# Editing a nanobody against a HEPN domain-containing protein

A tyrosine on one helix of the target, a HEPN domain-containing protein, sits where two loops of a nanobody meet. Its ring offers a broad surface for packing, and its hydroxyl can form hydrogen bonds.

Target sequence: MTIMYQHAETAIKGLRVAYPSIKDPAQRIAFTGMVVVAATTSYEIEIHEALLNFIDSKHNAVLSTFAREQWNQMNGHISYPELTTGYLKYLGNQYCDYFKNLSSSQDKAQTANGHHIINSYAQVIRNRNSFVHGGMEHTSNLTFEEAIKYYKEGKYVIQWFSNTLKHTFAENSEE

Starting nanobody: EVQLVESGGGLVQAGGSLRLSCVASGIAISYNILAWYRQPPGNERDWVATIGVGEPKYADSVKGRFTVSRDNAKNTLYLQMNSLEPEDTATYYCWDELEEIWGQGTLVTVSS

This is the structural model for those sequences.
Amino acid sequence: MTIMYQHAETAIKGLRVAYPSIKDPAQRIAFTGMVVVAATTSYEIEIHEALLNFIDSKHNAVLSTFAREQWNQMNGHISYPELTTGYLKYLGNQYCDYFKNLSSSQDKAQTANGHHIINSYAQVIRNRNSFVHGGMEHTSNLTFEEAIKYYKEGKYVIQWFSNTLKHTFAENSEE
Amino acid sequence: EVQLVESGGGLVQAGGSLRLSCVASGIAISYNILAWYRQPPGNERDWVATIGVGEPKYADSVKGRFTVSRDNAKNTLYLQMNSLEPEDTATYYCWDELEEIWGQGTLVTVSS
Repeated sequence: MTIMYQHAETAIKGLRVAYPSIKDPAQRIAFTGMVVVAATTSYEIEIHEALLNFIDSKHNAVLSTFAREQWNQMNGHISYPELTTGYLKYLGNQYCDYFKNLSSSQDKAQTANGHHIINSYAQVIRNRNSFVHGGMEHTSNLTFEEAIKYYKEGKYVIQWFSNTLKHTFAENSEE
Repeated sequence: EVQLVESGGGLVQAGGSLRLSCVASGIAISYNILAWYRQPPGNERDWVATIGVGEPKYADSVKGRFTVSRDNAKNTLYLQMNSLEPEDTATYYCWDELEEIWGQGTLVTVSS
């Protein structure tokens, strides 16, 4: 299957079908946890694919082999600060700066439509970490529908990350 | 207000080609996740293709025959449909997942 965010889309589809019949509060919290786990997994897959596509575009087999080994160990380290200082900064300050400017301007533009993209991304990752470490009681403030909404909004951080990696910083000077 | 308007549908012979357009307003498609869906007569909507900032993704039934692309200057999403088959007959819809907005659809009829 070649659908973007396939893991999360498949999981959420099944969870949405089952959720209305779930009455047990602990099970409802677990469904919310499963959404943020599936979301984070899909974010990692898309980030990993974007990084590999970037490095392969440089047509350097040694670099590609090295990068594939290094980036196979993301282990959930994909928070917004980690995207900037953990990945983009090592590719060059211009990538980090471009991403920060793009994400700030686009996040502000989406506020008019009621979307808080960077915050939603942070909430998905924060709640995934809380769910896997602290159990359901610690994550009870996020509803099932909020988790899905934040997942959809959070995809845009990945889109901006991918756009940054595809951006050309080529010399345009005529003089 | 966010709007999506599809066009380019029509009647075409099997083996033929069509290009569908989806013109967006109220959003900049450069940064949005957009998709094409289709609804055959009497059936549910089926996913066809998705485009974000990364590589486009396609349903297996259209892979190799259909190409999704976008023109950021015209704020337009395209679906190039080649080697059309009668099974491709459907109303084709443009979808923006974030805004949760469908276009009104454009009918494609492929005759044998």

That tyrosine is Y156, and the binder touches it with N32 and I33 from CDR1 and L98 from CDR3. Nearby, binder Y31 rests on target L102 and Q106, CDR2 reaches target M4 and Q159, and CDR3 glutamates pair with target K152 and K155.

Every structure and binding outcome here comes from computational prediction rather than measurement. Positions are counted sequentially along each chain, without antibody numbering. Each variant edits the running best, initially the starting nanobody, and is compared with it. Edits carry forward only where stated.

## 1. Positions 51 and 98

Changing I to N at position 51 and L to G at position 98 lowers predicted affinity. In CDR2, I51 has no stable target contact, but L98 lies against target H115, E153 and Y156. Glycine has no side chain to fill that space, a plausible cause, although the variant cannot be placed reliably and either edit could contribute.

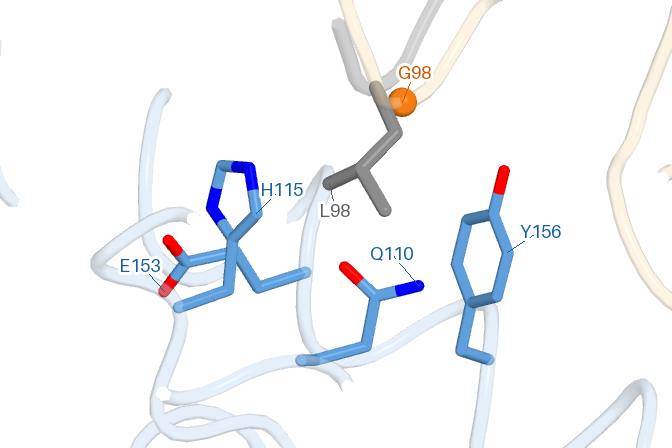
L to G at position 98, overlaid on the earlier pose, with the old side chain gray, the new residue orange and target Q110, H115, E153 and Y156 blue. Throughout, dashed lines are the polar contacts of just the one model drawn; the text follows the consensus of the predictions, so the two can differ.

## 2. Position 58

With Y to S at position 58, predicted affinity is about the same. This CDR2 tyrosine has no consistent target partner, and serine only grazes target T2. The ring appears to add little to the interface.

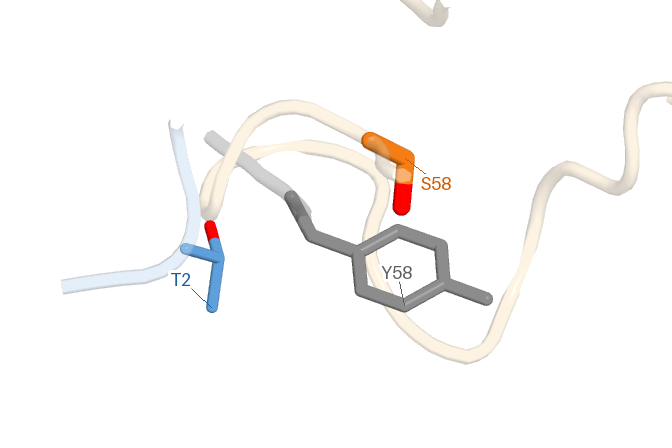
Y to S at position 58, beside target T2.

## 3. Positions 53 and 55

This variant combines V to L at position 53 with E to Q at position 55, and its predicted affinity is lower. In CDR2, V53 sits against target Q159, while E55 just reaches target K166. Leucine may be too long, or glutamine may give up a weak charge attraction. No dependable pose emerges to distinguish these explanations.

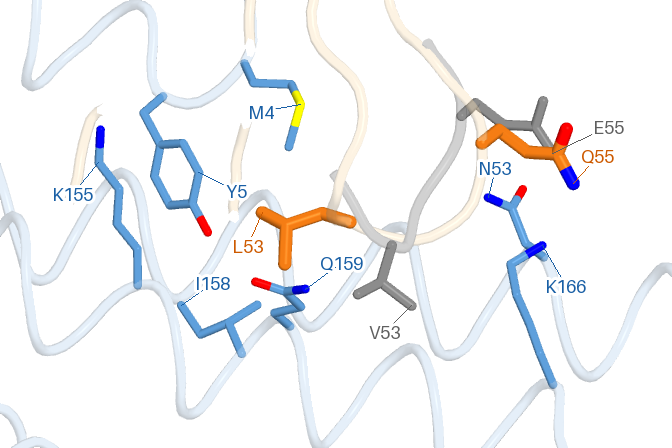
V to L at position 53 and E to Q at position 55, with target residues including M4, I158, Q159 and K166.

## 4. Positions 31 and 98

After Y to R at position 31 and L to N at position 98, predicted affinity is far lower. Binder Y31 normally covers target L102 and Q106, and binder L98 covers the patch around target Y156. The new contacts are uncertain, but strongly polar replacements probably sacrifice nonpolar packing in CDR1 and CDR3 at once.

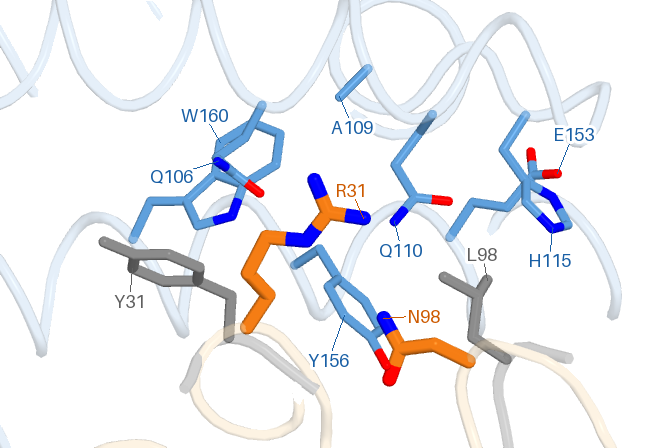
Y to R at position 31 and L to N at position 98, overlaid on the earlier pose near target Q106, H115, E153, Y156 and W160.

## 5. Positions 58 and 99

Y to I at position 58, together with E to V at position 99, gives lower predicted affinity. Binder Y58 makes no lasting contact, and E99 in CDR3 brushes target N113 and H115. Since position 58 tolerates serine, a nonpolar valine beside these polar neighbours is the likelier problem. Without a reliable pose, that remains a guess.

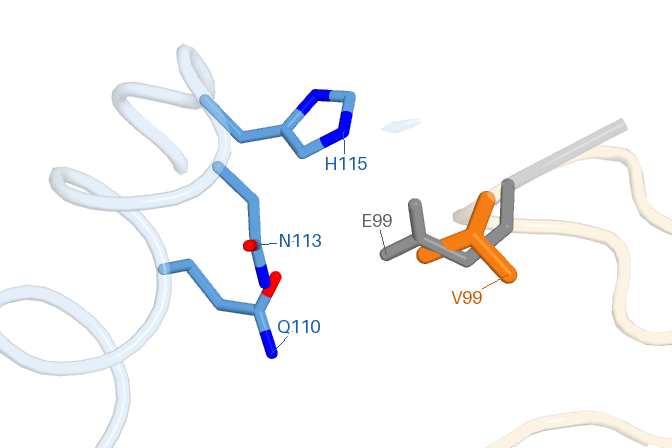
E to V at position 99, near target Q110, N113 and H115.

## 6. Position 51

Editing I to V at position 51 leaves predicted affinity essentially unchanged. Neither of these similar side chains engages the target steadily. Elsewhere, binder Y31 gains packing with target W160 and binder V53 a backbone hydrogen bond to target Q159, so added contacts need not bring a benefit.

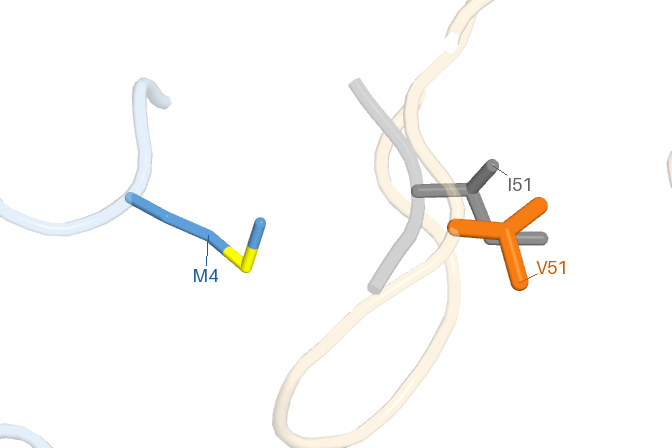
I to V at position 51, with target M4.

## 7. Positions 55 and 98

Pairing E to Y at position 55 with L to E at position 98 makes predicted affinity much lower. Binder E55 only skims target K166, whereas binder L98 packs against a patch that includes the acidic E153. A glutamate there could lose packing and add repulsion, though the variant's placement is too uncertain to confirm this.

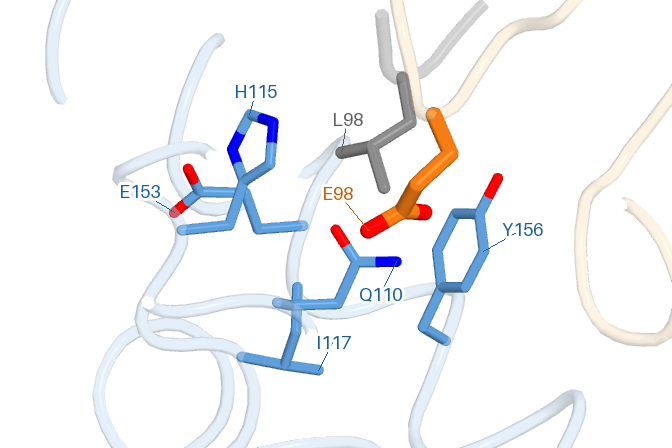
L to E at position 98, overlaid on the earlier pose among target Q110, H115, I117, E153 and Y156.

## 8. Positions 57 and 100

The edits are K to L at position 57 and E to W at position 100, and predicted affinity is lower. Beforehand, K57 in CDR2 leans on target M4, and E100 in CDR3 forms a salt bridge with target K152. Tryptophan cannot keep that charge pair, and leucine has less reach than lysine. Either may matter, and the new contacts are unresolved.

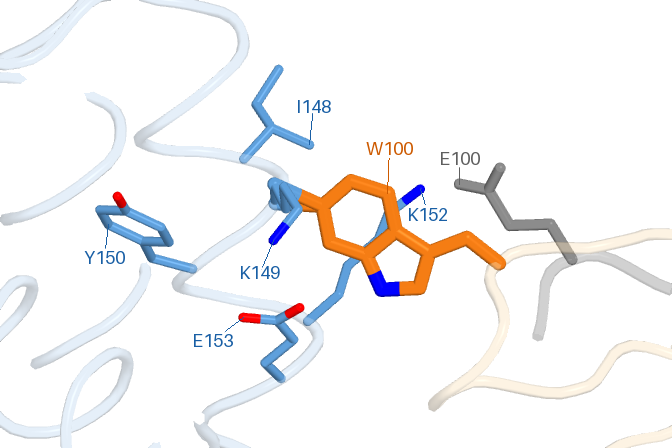
E to W at position 100, near target K149, K152 and E153.

## 9. Position 97

On its own, E to Q at position 97 lowers predicted affinity. This CDR3 glutamate forms a salt bridge with target K155 but also lies near the like-charged target E9. Glutamine keeps the shape and removes the charge. No trustworthy pose results, but the outcome suggests that the attraction outweighs the repulsion.

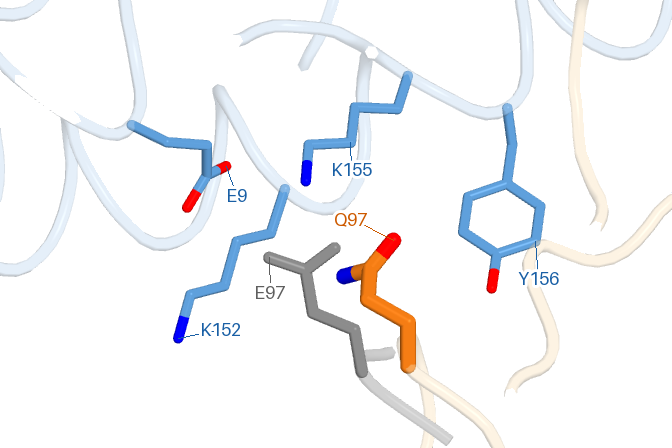
E to Q at position 97, with target E9, K152, K155 and Y156.

## 10. Positions 52 and 58

With G to S at position 52 and Y to R at position 58, predicted affinity holds roughly level. In CDR2, G52 lightly touches target M4 and Q159, and serine settles against M4. Position 58 has no steady partner before or after. A small side chain seems to fit at position 52 without clear advantage.

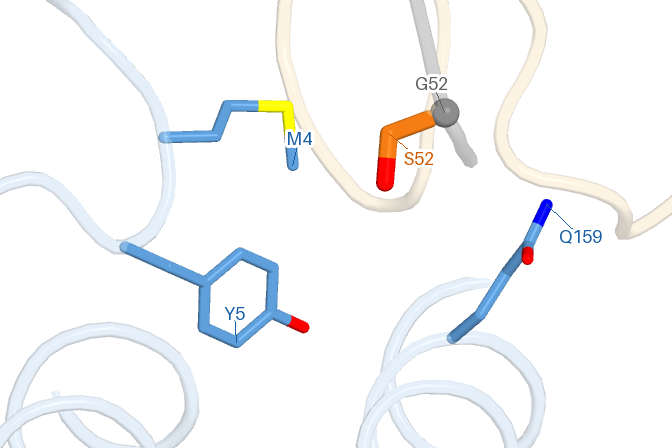
G to S at position 52, beside target M4, Y5 and Q159.

## 11. Positions 54 and 99

Changing G to E at position 54 and E to D at position 99 gives higher predicted affinity. In CDR2, G54 scarcely reaches target S162 and K166. Glutamate packs against target M4 and hydrogen bonds to Q159 and S162, although it approaches the target's negative E46.

In CDR3, the shorter aspartate turns a glancing contact with target H115 into a hydrogen bond. Binder Y31 also picks up target W160, and the V53 backbone bonds to target K166. The new polar contacts plausibly help, but neither edit can claim the gain alone. Both enter the running best.

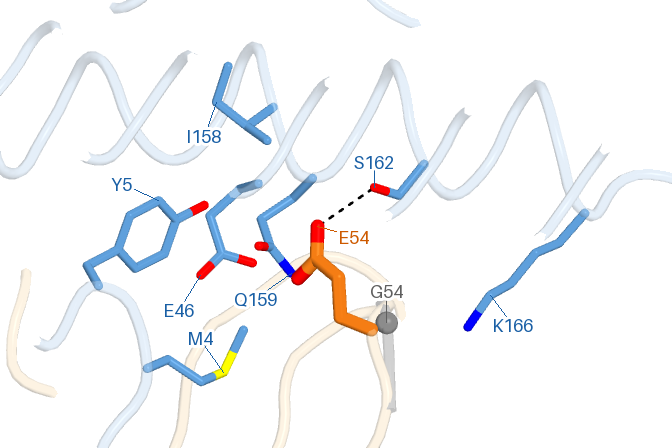
G to E at position 54, with target residues including M4, E46, Q159 and S162.

## 12. Positions 32 and 54

This variant takes N to F at position 32 and E to G at position 54, and predicted affinity is higher. Where N32 touches target Y156, phenylalanine spans Y156 and Q110. Restoring glycine gives up the glutamate's contacts, including its close approach to target E46.

The binder's S30 backbone gains a hydrogen bond to target N163, while binder Y31, W47 and V53 lose contacts with target W160, T2 and K166, respectively. Aromatic packing, relief of repulsion or both could explain the gain. The running best now carries F32 and D99, with G54 restored.

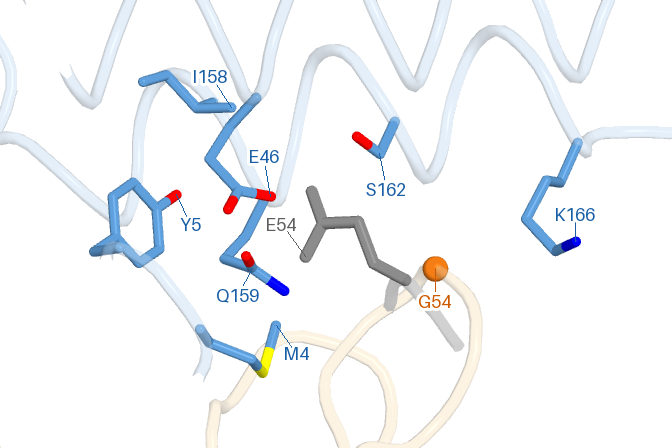
E to G at position 54, with target residues including M4, E46, Q159 and S162.

## 13. Position 30

After S to Q at position 30, predicted affinity is higher. Both CDR1 residues bond to target N163 through the backbone, so the local contacts do not explain the result. The effect may be indirect, since binder K57 now meets target I3 and binder L98 adds a backbone hydrogen bond to target H115. Q30 joins the running best.

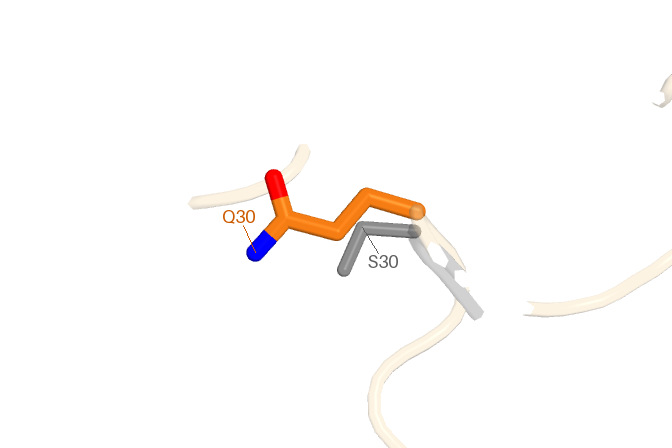
S to Q at position 30, with no target residue close enough to be drawn.

## 14. Positions 31 and 33

Y to D at position 31, combined with I to R at position 33, leaves predicted affinity far lower. In the running best, Y31 packs against target L102, Q106 and N163 and makes a backbone hydrogen bond to W160. Aspartate contacts only Q106.

At position 33, arginine keeps isoleucine's contacts with target Y156 but trades K155 for Q159, and the nanobody adopts a different pose. Charged side chains probably suit these packing sites poorly.

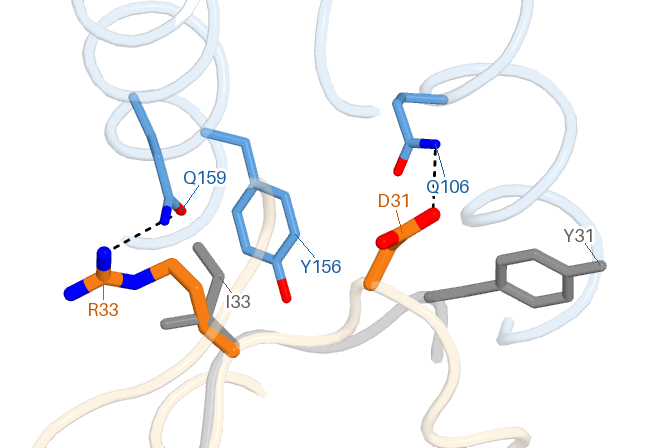
Y to D at position 31 and I to R at position 33, with the old binder overlaid on the new pose near target Q106, Y156 and Q159.

## 15. Positions 51 and 52

With I to T at position 51 and G to R at position 52, predicted affinity is lower. Position 51 loses a faint contact with target M4. Arginine reaches well beyond glycine, lying on M4 and forming salt bridges with target E46 and E49. Binder F32 also regains target Q110.

However, binder V53 shifts from target I158 and Q159 to N163 and K166, losing its backbone hydrogen bond. Disturbing CDR2 may cost more than the salt bridges return.

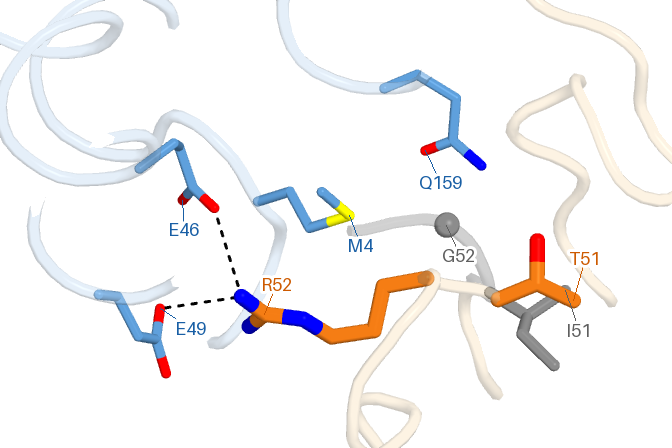
G to R at position 52 and I to T at position 51, with target M4, E46, E49 and Q159.

## 16. Positions 32 and 99

Editing F to L at position 32 and D to Q at position 99 lowers predicted affinity. Leucine still meets target Y156, but glutamine lacks aspartate's hydrogen bond to target H115, and the binder's L98 backbone loses its bond there too. CDR2 gives up some packing with target I158 and M4.

New CDR1 contacts with target Q106 and Q159 apparently do not compensate. The missing ring and the looser hold on H115 are both plausible causes.

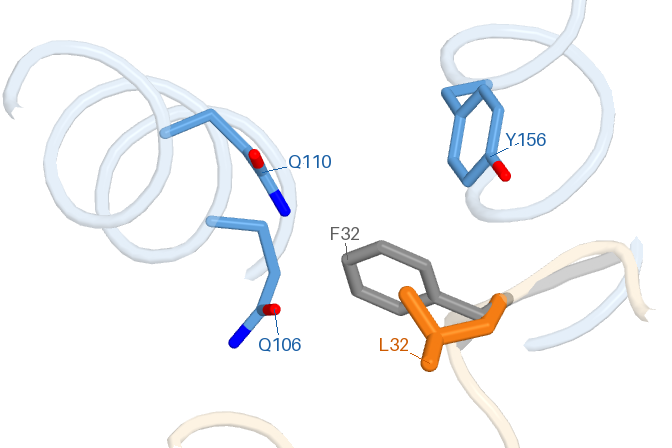
F to L at position 32, near target Q106, Q110 and Y156.

## 17. Position 52

A single edit, G to Y at position 52, yields lower predicted affinity. Tyrosine replaces glycine's light contacts with packing against target M4 and Y5. Meanwhile, binder T50 loses M4, binder Y31 loses its backbone bond to target W160, and binder V53 again leaves target I158 for N163 and K166. As arginine accompanies a similar shift and serine is tolerated, bulk is the likely difficulty.

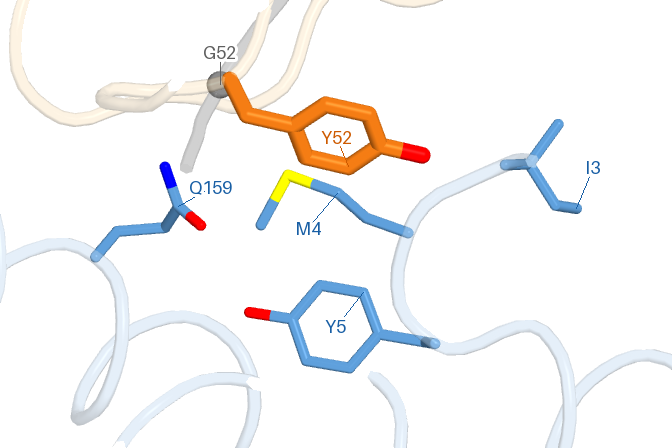
G to Y at position 52, beside target I3, M4, Y5 and Q159.

## 18. Positions 31 and 59

When Y to F at position 31 accompanies A to Y at position 59, predicted affinity is lower. Phenylalanine keeps the tyrosine's contacts, while position 59 in CDR2 loses its slight touch on target M1.

Binder W47 moves from target I3 to Q6, binder T50 loses target M4, and binder V53 trades target S162 for E46. These shifts suggest that bulk at position 59 is disruptive, though a role for the missing hydroxyl cannot be excluded.

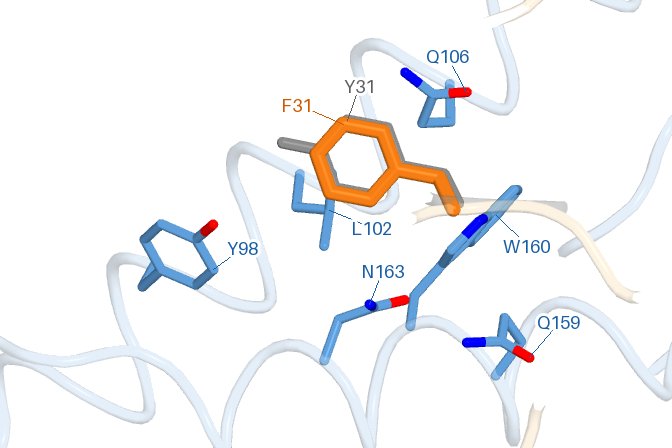
Y to F at position 31, with target residues including L102, Q106, W160 and N163.

## The final design

Variant 13 is the overall best: EVQLVESGGGLVQAGGSLRLSCVASGIAIQYFILAWYRQPPGNERDWVATIGVGEPKYADSVKGRFTVSRDNAKNTLYLQMNSLEPEDTATYYCWDELDEIWGQGTLVTVSS

It carries S to Q at position 30, N to F at position 32 and E to D at position 99. Its predicted affinity is far higher than that of the starting nanobody, and its interface is modelled with moderate confidence.

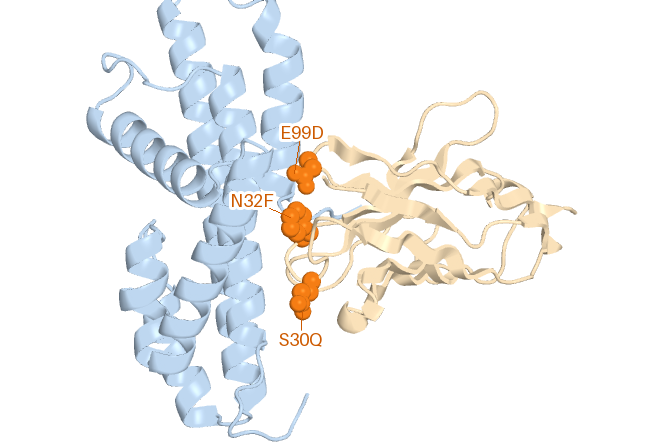
The final complex, with the target pale blue, the binder pale orange and the side chains that differ from the start as orange spheres.

## What this target wants from a binder

The predictions favor hydrophobic side chains around target Y156, supplied by binder F32, I33 and L98, and an aromatic residue at position 31 against target L102 and Q106. The largest losses all put charged or polar residues at positions 31, 33 or 98, although always in paired edits.

In CDR3, they favor a negative charge at position 97 facing target K152 and K155, and probably a short hydrogen-bonding aspartate at position 99 beside target H115. In CDR1, glutamine is preferred to serine at position 30, for unclear reasons.

In CDR2, the models favor a compact loop, with position 52 small and V53 seated against target I158, Q159 and S162. Binder T50 and K57, with framework W47 and D60, hold the target's N-terminal residues, while positions 51 and 58 tolerate some change. The predictions argue against bulk at position 52, and possibly 59, where a larger side chain appears to displace contacts its neighbours already make.